Target, a bacterial Gfo/Idh/MocA family oxidoreductase: MLAASTQTGHSVIGLQGRLNPSVRRAAQIIAEGRIGRPLNARVVSTSSAFGAASTSAYEYFEKEESGASLLTITAGHTLDLVEALLGEITAVDARTETLWPHPQLLDTGGQARREVPDHVDVLARTTTGAIVTADVVGGVPPEDADFRFELRGTDGWLTLTGGTLYGVQGGDLSLASSISFAAPDKPAAPATTASPALNVAELYACLVRDLQTGSRSAPDFAHARHNTDLMAAVSQAARSGRRWTSANS

Starting design, a 93-residue minibinder: GRRGLRPLATVVFNDLRQLLAGVDAPDEDAAAVRAMRQSVEFLARHPGPAIRSMRVRQRPGRVRFDAELDDEVLVLDADLPPDRMVTRIYERR

The predicted pose of the binder on its target:
Amino acid sequence: MLAASTQTGHSVIGLQGRLNPSVRRAAQIIAEGRIGRPLNARVVSTSSAFGAASTSAYEYFEKEESGASLLTITAGHTLDLVEALLGEITAVDARTETLWPHPQLLDTGGQARREVPDHVDVLARTTTGAIVTADVVGGVPPEDADFRFELRGTDGWLTLTGGTLYGVQGGDLSLASSISFAAPDKPAAPATTASPALNVAELYACLVRDLQTGSRSAPDFAHARHNTDLMAAVSQAARSGRRWTSANS
Amino acid sequence: GRRGLRPLATVVFNDLRQLLAGVDAPDEDAAAVRAMRQSVEFLARHPGPAIRSMRVRQRPGRVRFDAELDDEVLVLDADLPPDRMVTRIYERR
């Protein structure tokens, strides 16, 4: 039964990847200390946008003011997932590149001007003390899309793999670990489905439970602001060539 | 005009176009509608909330579904502006 007397509405942001059943199971394993203290993680994340070619319908991605760049969206989702597993990022070294500055517009034959990165590399430290490397690659065709998160702890390891067609936003994340664990709580058939809609449905399910119980588990607008600030920190570190730290912000 | 609807939540997705870019759409509106329909289909099969029935209504730029859950009906009413999806959630009395 929903909490009928709620006086303030829930404000929720679509950072839905953290709610994937495999991600939630991984977070549980880490939080319960079952692989010990997190030590290091490697992350690879791809996007089909921001390659050598585009179309006029998607040309607006290429402008910095759109807020729809590889950095703000793909790296944003990727690092949000890192934070869901390993705690807040407190230090960042970064490099960004624009490898294809003038992508071809296939529908018109013209060119766009890319104002944003099409490649993002991050070296991060988290509150759990883990060192994280993240490689976020634009222009990877859907058939080559990938997402990998590989974590080592003092007492074991776990991996999240998937990203068929949709990269980090895909619903097909699969968990493996050095320890045994109960299967993630997901519909039996969708385990083979790459669709991002699976994660969106998990976000809605999370919100329904929050409404029923009075909890606030779904990511809110303050979480969105944190993620935006973190992406700005990545950009600042890349532009300056200097490490960003949350203590100096 | 939302007689008999009590607002409960707002959900914003800032990445709808990026989410589907280059993969699965003849145009951005079709992509957004497909993403919403697929999400509803997954939600209907979700192991958590017990949804007993669902009705979907669609018109250009907007998708609404009424979901019956226990003794209540939730109305999820999504606007699909070009750069995001905004879902407003209501309880029907």

The site combined a target strand, His10 to Ile13, with a helical face carrying Val200, Leu203, Tyr204, Leu207 and Val208. In the starting model, the binder's first strand paired with the target strand through backbone hydrogen bonds, while its second helix lay against the helical face. The binder's first helix and the loops around it reached a further patch at target Tyr58, Phe61, Ile73 and His77.

All structures were computed, and the effect of each replacement was inferred from the predicted interface rather than measured.

## Trial 1: F13L

With F13L, predicted affinity fell sharply. Phe13, on the binder's first strand, had nestled among target Gly14, Gln16, Val200, Leu203 and Tyr204, and the leucine variant could not be placed reliably on the target. Leucine is also hydrophobic, but it is smaller and lacks a flat ring, so it probably filled this space less well. The starting sequence remained the working design.

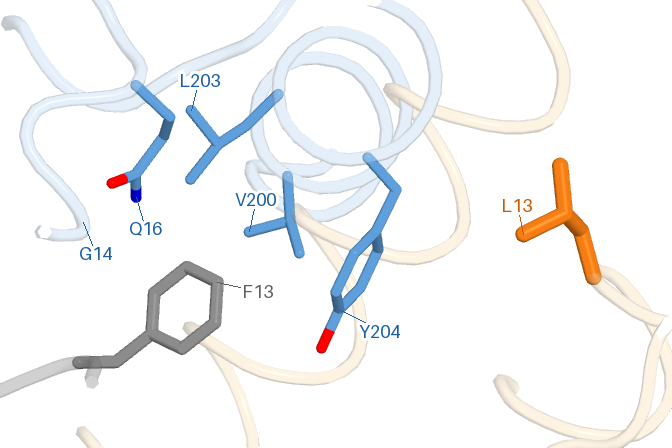
F13L, with the old side chain in gray, the new one in orange, and target Gly14, Gln16, Val200, Leu203 and Tyr204 in blue. Only one of the repeated predictions is pictured each time, with dashes for its possible hydrogen bonds; the description keeps to bonds found in a majority of the models.

## Trial 2: V11T+L76M

V11T+L76M made the modelled interaction much weaker and was dropped. Binder Val11, on the first strand, had rested against target Val12 and Tyr204, and binder Leu76, on the fourth strand, had met the same tyrosine. No dependable binding arrangement emerged afterwards. Threonine brings a hydroxyl into a largely nonpolar contact, and methionine is more flexible than leucine, so either replacement could have been responsible.

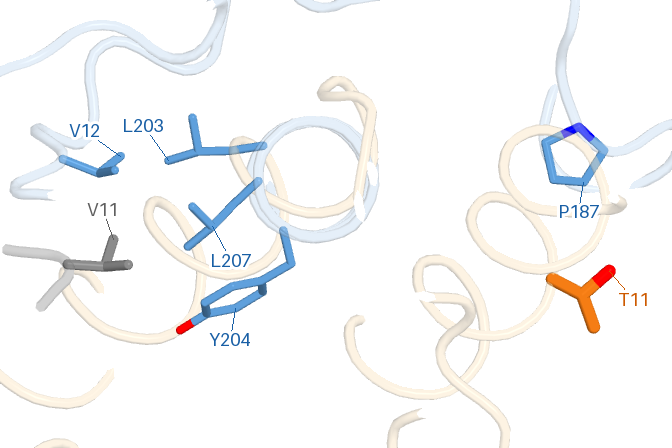
V11T shown with target Val12, Pro187, Leu203, Tyr204 and Leu207.

## Trial 3: V12I+D24E

Computed binding went down steeply with V12I+D24E, and neither replacement was kept. Binder Val12 had made backbone hydrogen bonds to target Val12 and Gly14 while contacting Ile13 and Phe221. Binder Asp24, in a loop, had no lasting contact. The variant's position on the target was uncertain. Crowding by isoleucine's extra carbon is a plausible cause, although it was not separated from the loop change.

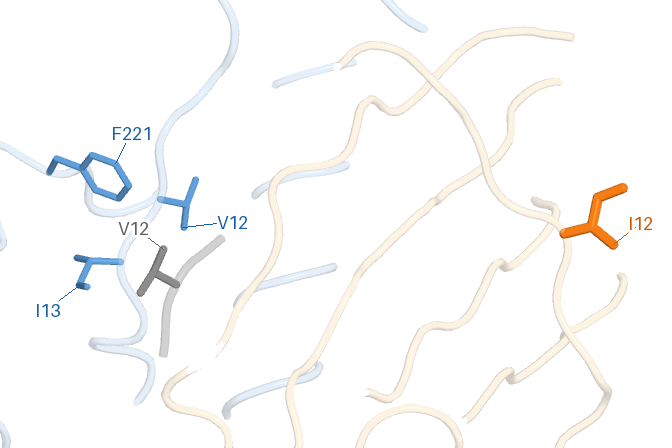
V12I on the binder, with target Val12, Ile13 and Phe221.

## Trial 4: R6I

R6I brought a large decrease in predicted affinity. Arg6, early in the binder's first strand, had lain against target Ala4 and hydrogen-bonded to its backbone. With isoleucine, the prediction gave no trustworthy complex. A short nonpolar side chain cannot supply that bond, though this peripheral contact hardly explains the size of the loss. Arg6 stayed.

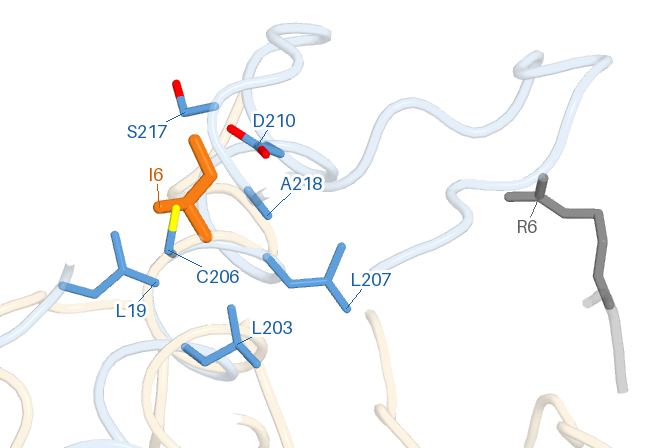
R6I, with target residues including Leu19, Leu203, Leu207 and Asp210.

## Trial 5: D15N

The modelled interaction got far weaker with D15N. Asp15, in the loop after the binder's first strand, had touched target Ile73 and hydrogen-bonded to His77, whereas the variant had no well-defined placement. Asparagine has nearly the same shape and can still form hydrogen bonds, which suggests that the negative charge, or the paired acceptor oxygens, mattered beside the histidine. The working design kept its aspartate.

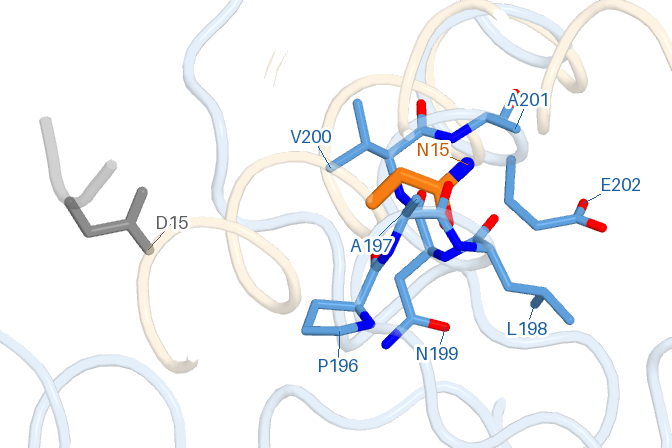
D15N and the target stretch from Pro196 to Glu202.

## Trial 6: L76W+I89E

L76W+I89E lowered predicted affinity greatly and was set aside. Binder Leu76 had leaned on target Tyr204, while binder Ile89, on the fifth strand, had only grazed target Leu207. The new complex was too uncertain to show what replaced those contacts. Tryptophan may have been too bulky, or glutamate poorly suited to a hydrophobic neighbour, and the pair did not distinguish these possibilities.

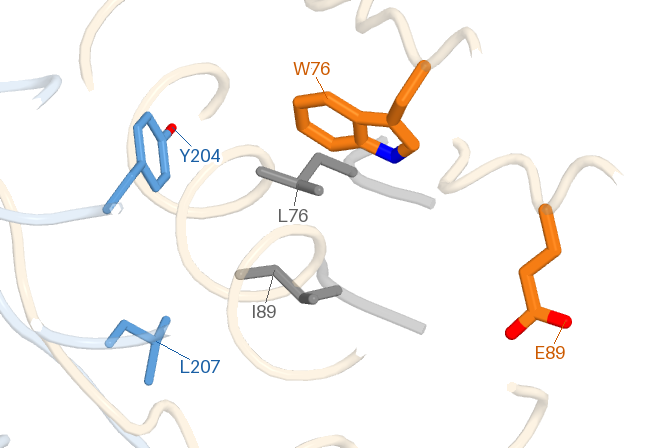
L76W+I89E shown with target Tyr204 and Leu207.

## Trial 7: D15Y

After D15Y, computed binding went far down. In place of binder Asp15's contacts with target Ile73 and His77, there was no reliable interface to inspect. Tyrosine removes the charge and adds a large ring. Since the much smaller asparagine had also fared badly, loss of the carboxylate was the simplest shared explanation. Asp15 was again retained.

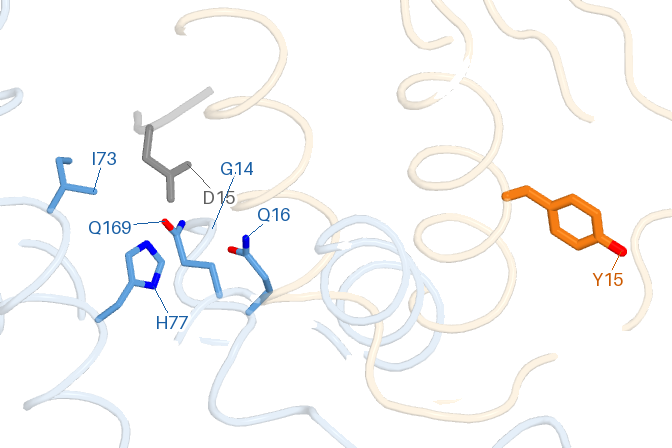
D15Y with target Gly14, Gln16, Ile73, His77 and Gln169.

## Trial 8: H46Q

H46Q left predicted affinity about the same. His46, in the loop after the binder's second helix, had contacted target Glu202 and Ala205, with a hydrogen bond to the glutamate. Gln46 instead lay against Ala205 and Val208.

The binder also shifted. Its Thr10 met target Phe221 and its Ser39 moved from target Val200 to Tyr204, while its Phe42 and Leu43 lost target Leu198 and Ala205, respectively. Gains and losses apparently balanced, and the replacement was not carried forward.

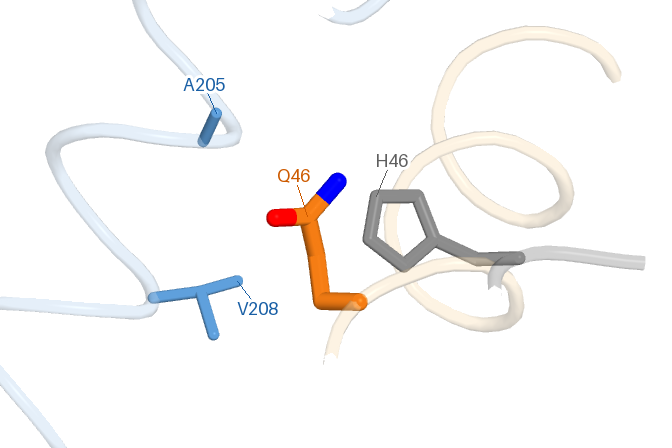
H46Q shown with target Ala205 and Val208.

## Trial 9: F13V

Predicted affinity decreased markedly with F13V, so Phe13 stayed. The binder's ring had bridged target Gly14 and Gln16 and the helical face around Tyr204, and the valine variant found no convincing fit. Valine suits strands but has even less reach than leucine. Both replacements pointed to a need for size or aromatic shape beyond simple hydrophobicity.

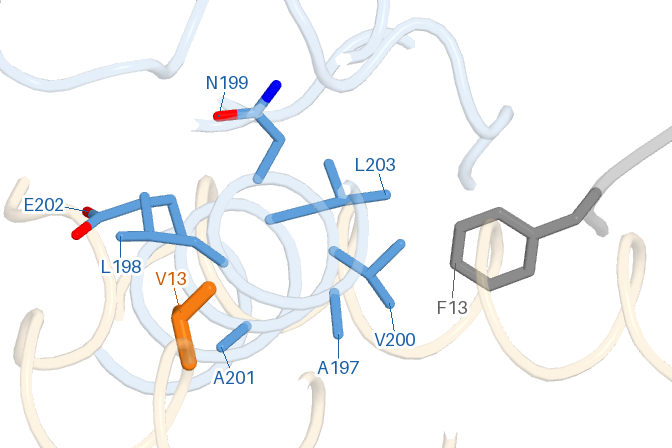
F13V and the target stretch from Ala197 to Leu203.

## Trial 10: D70G

D70G made no appreciable difference to computed binding. Neither aspartate nor glycine at this binder loop position kept a contact with the target. Losing a charge and adding backbone freedom seemed to be tolerated here, but the working design was left as it was.

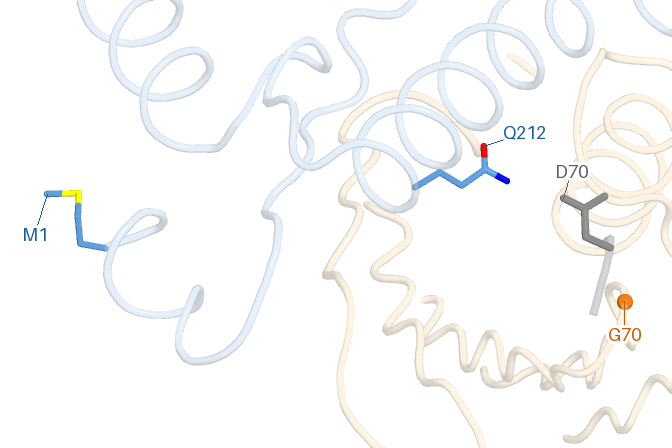
D70G with target Met1 and Gln212.

## Trial 11: Q38L

With Q38L, the modelled interaction got stronger. Gln38, on the binder's second helix, had hydrogen-bonded to target Ser195, whereas Leu38 only brushed Ala197. The binder shifted, so that its Ser39 left target Val200 to contact and hydrogen-bond with Tyr204, and its Thr10 reached target Phe221. Binder Leu19 lost target Gln169, and binder Ala21 lost target Tyr58.

Leucine favors helices and suits a nonpolar neighbour such as alanine. Its own contact was so light, however, that the benefit may have come from the repositioning. This variant became the working design.

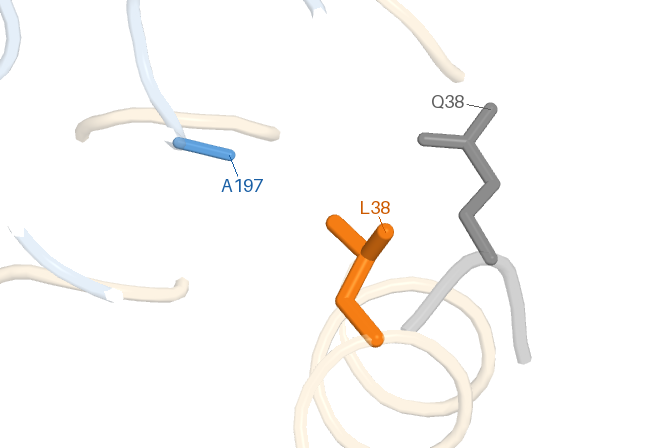
Q38L shown with target Ala197.

## Trial 12: P49R

Adding P49R raised predicted affinity. Binder Pro49, in the loop beyond the second helix, had touched the target in the starting model but no longer did so consistently. Arg49 lay against target Val208, presumably using the nonpolar stem of its long side chain.

Elsewhere, binder Arg17 gained contact with target Tyr58 and hydrogen bonds to Tyr60 and the backbone of Ala57, while binder Leu19 lost target Pro196. The gain could have reflected the local contact, a freer loop or these distant changes. P49R joined Q38L in the working design.

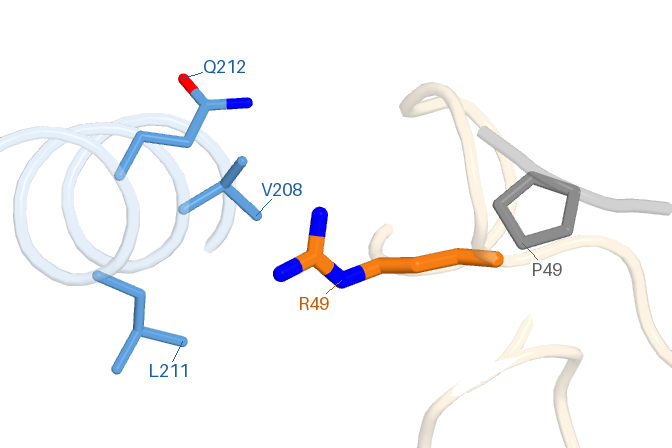
P49R with target Val208, Leu211 and Gln212.

## Trial 13: E28Y

Computed binding went down with E28Y. Glu28, in a binder loop, had been only lightly in touch with target Ala57 and Tyr58. Tyr28 pressed against both and hydrogen-bonded to their backbones, and binder Leu19 gained target Tyr166. However, binder Arg17 lost its own contacts with Ala57 and Tyr58. The tyrosine may have displaced a more useful partner, which would explain why richer local contacts did not help. It was not kept.

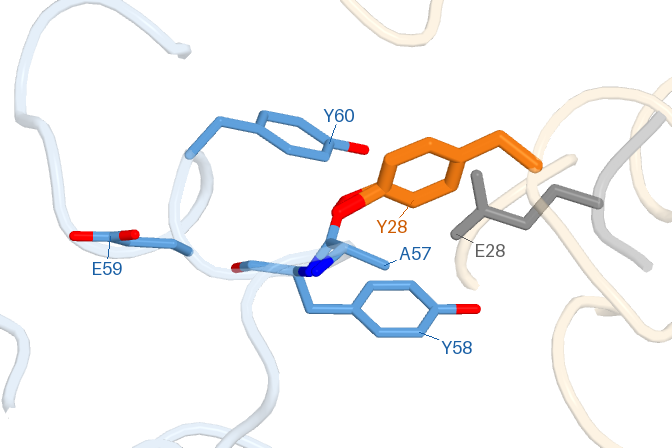
E28Y with target Ala57, Tyr58, Glu59 and Tyr60.

## Trial 14: D15L+R17A

D15L+R17A weakened the modelled interaction severely and was discarded. In the working design, binder Asp15 had contacted target Ile73 and hydrogen-bonded to His77 and Gln169. Arg17, on the binder's first helix, had engaged target Ala57, Tyr58 and Tyr60. Neither new side chain can form hydrogen bonds, and no credible complex was predicted. The earlier Asp15 replacements suggested that losing the carboxylate could have been enough, leaving the cost of R17A unknown.

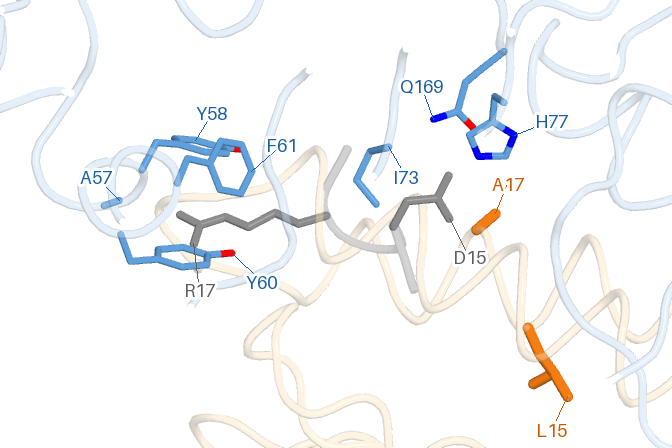
D15L+R17A with target residues including Ala57, Tyr58, Tyr60, Ile73, His77 and Gln169.

## Trial 15: G22T

Predicted affinity held roughly level with G22T. Gly22, in a binder loop, had skimmed target Tyr166, and threonine supplied a side chain that sat against it. Binder Leu19 also gained target Tyr166 and Pro196, but binder Arg17 lost its hydrogen bonds to target Ala57 and Tyr60 and its contact with Tyr58. One patch seemed to have been traded for another, and Gly22 was retained.

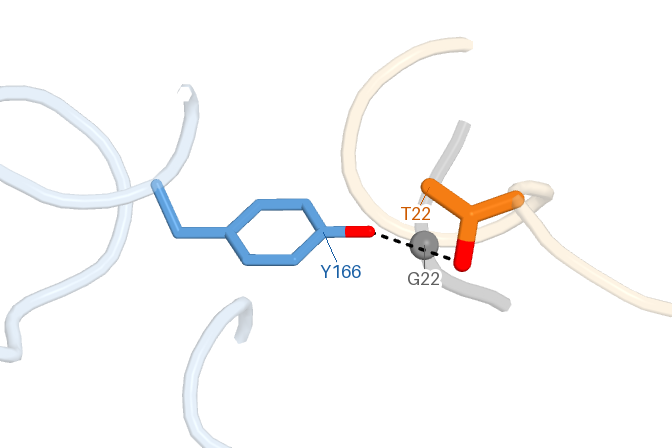
G22T shown with target Tyr166.

## Trial 16: P82A+D83N

P82A+D83N increased predicted affinity. Binder loop position 82 had no persistent target contact as either proline or alanine. On the fifth strand, Asp83 had only just reached target Tyr60 and Phe61, whereas Asn83 settled against Phe61. Binder Leu8, Leu38 and Phe42 picked up contacts with target Leu211, Ala197 and Leu198, respectively. Meanwhile, binder Arg17 lost target Tyr60, and binder Ser39 lost its packing against target Tyr204.

A neutral amide may sit more easily beside an aromatic ring than a carboxylate does, but removing the proline could also have helped the backbone adjust. Both replacements entered the working design, with their separate contributions unresolved.

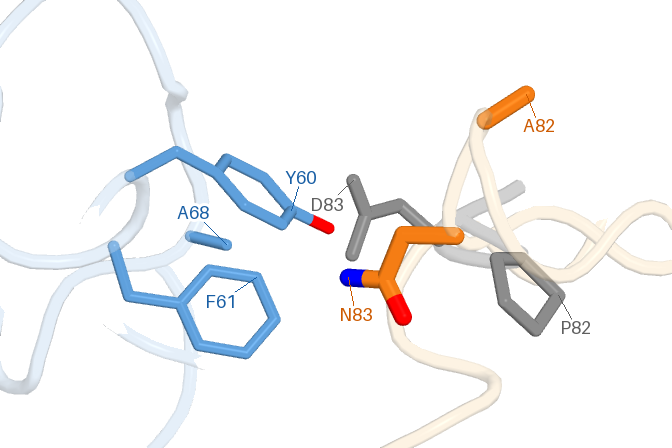
P82A+D83N with target Tyr60, Phe61 and Ala68.

## Trial 17: V11N

V11N sent computed binding sharply down and was not adopted. Binder Val11 had lain against target Val12 and Tyr204, and the asparagine variant could not be positioned with confidence. Asparagine is polar and less suited to a strand. This single replacement supported a need for a nonpolar side chain here, consistent with the paired trial that included V11T.

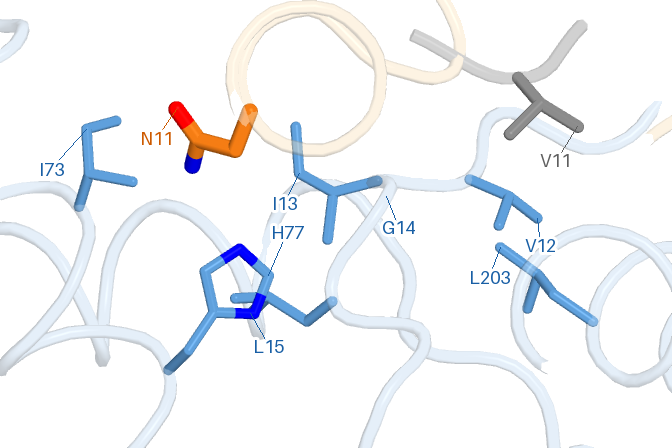
V11N with target residues including Val12, Ile13, Gly14 and Leu203.

## The resulting design and the target's preferences

The best design came from trial 16 and carried Q38L+P49R+P82A+D83N. Its modelled interaction was far stronger than that of the starting design, and its interface was predicted with confidence.

Final design: GRRGLRPLATVVFNDLRQLLAGVDAPDEDAAAVRAMRLSVEFLARHPGRAIRSMRVRQRPGRVRFDAELDDEVLVLDADLPANRMVTRIYERR

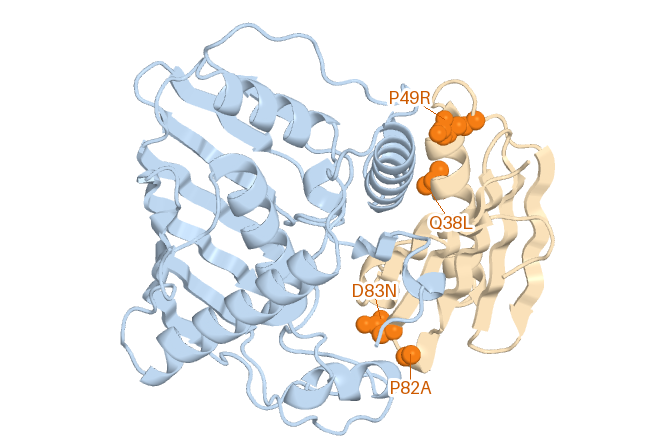
The whole final complex, with the target in pale blue, the binder in pale orange and the side chains that differ from the start as orange spheres.

The predictions favored a binder whose first strand paired with target His10 to Gly14 through the backbones of binder Leu8, Thr10 and Val12. The clearest side-chain preferences were a nonpolar valine at binder position 11, a large aromatic ring at 13 and a carboxylate at 15, facing target His77 and Gln169. Arginine was also strongly preferred to isoleucine at position 6, although it was not among the final contacts. Target Tyr204 was central, surrounded by binder Val11, Phe13, Leu43, Leu74 and Thr87.

Around that core, the predictions favored leucine at binder position 38 beside target Ala197, arginine at 49 against target Val208, and the binder's Ala82 and Asn83 together near target Phe61. They were largely indifferent to the loop replacements tried at binder positions 22, 46 and 70. They argued against shrinking the binder's Phe13, making its Val11 polar, neutralizing its Asp15, or placing a tyrosine at position 28, where new contacts came at the expense of existing ones.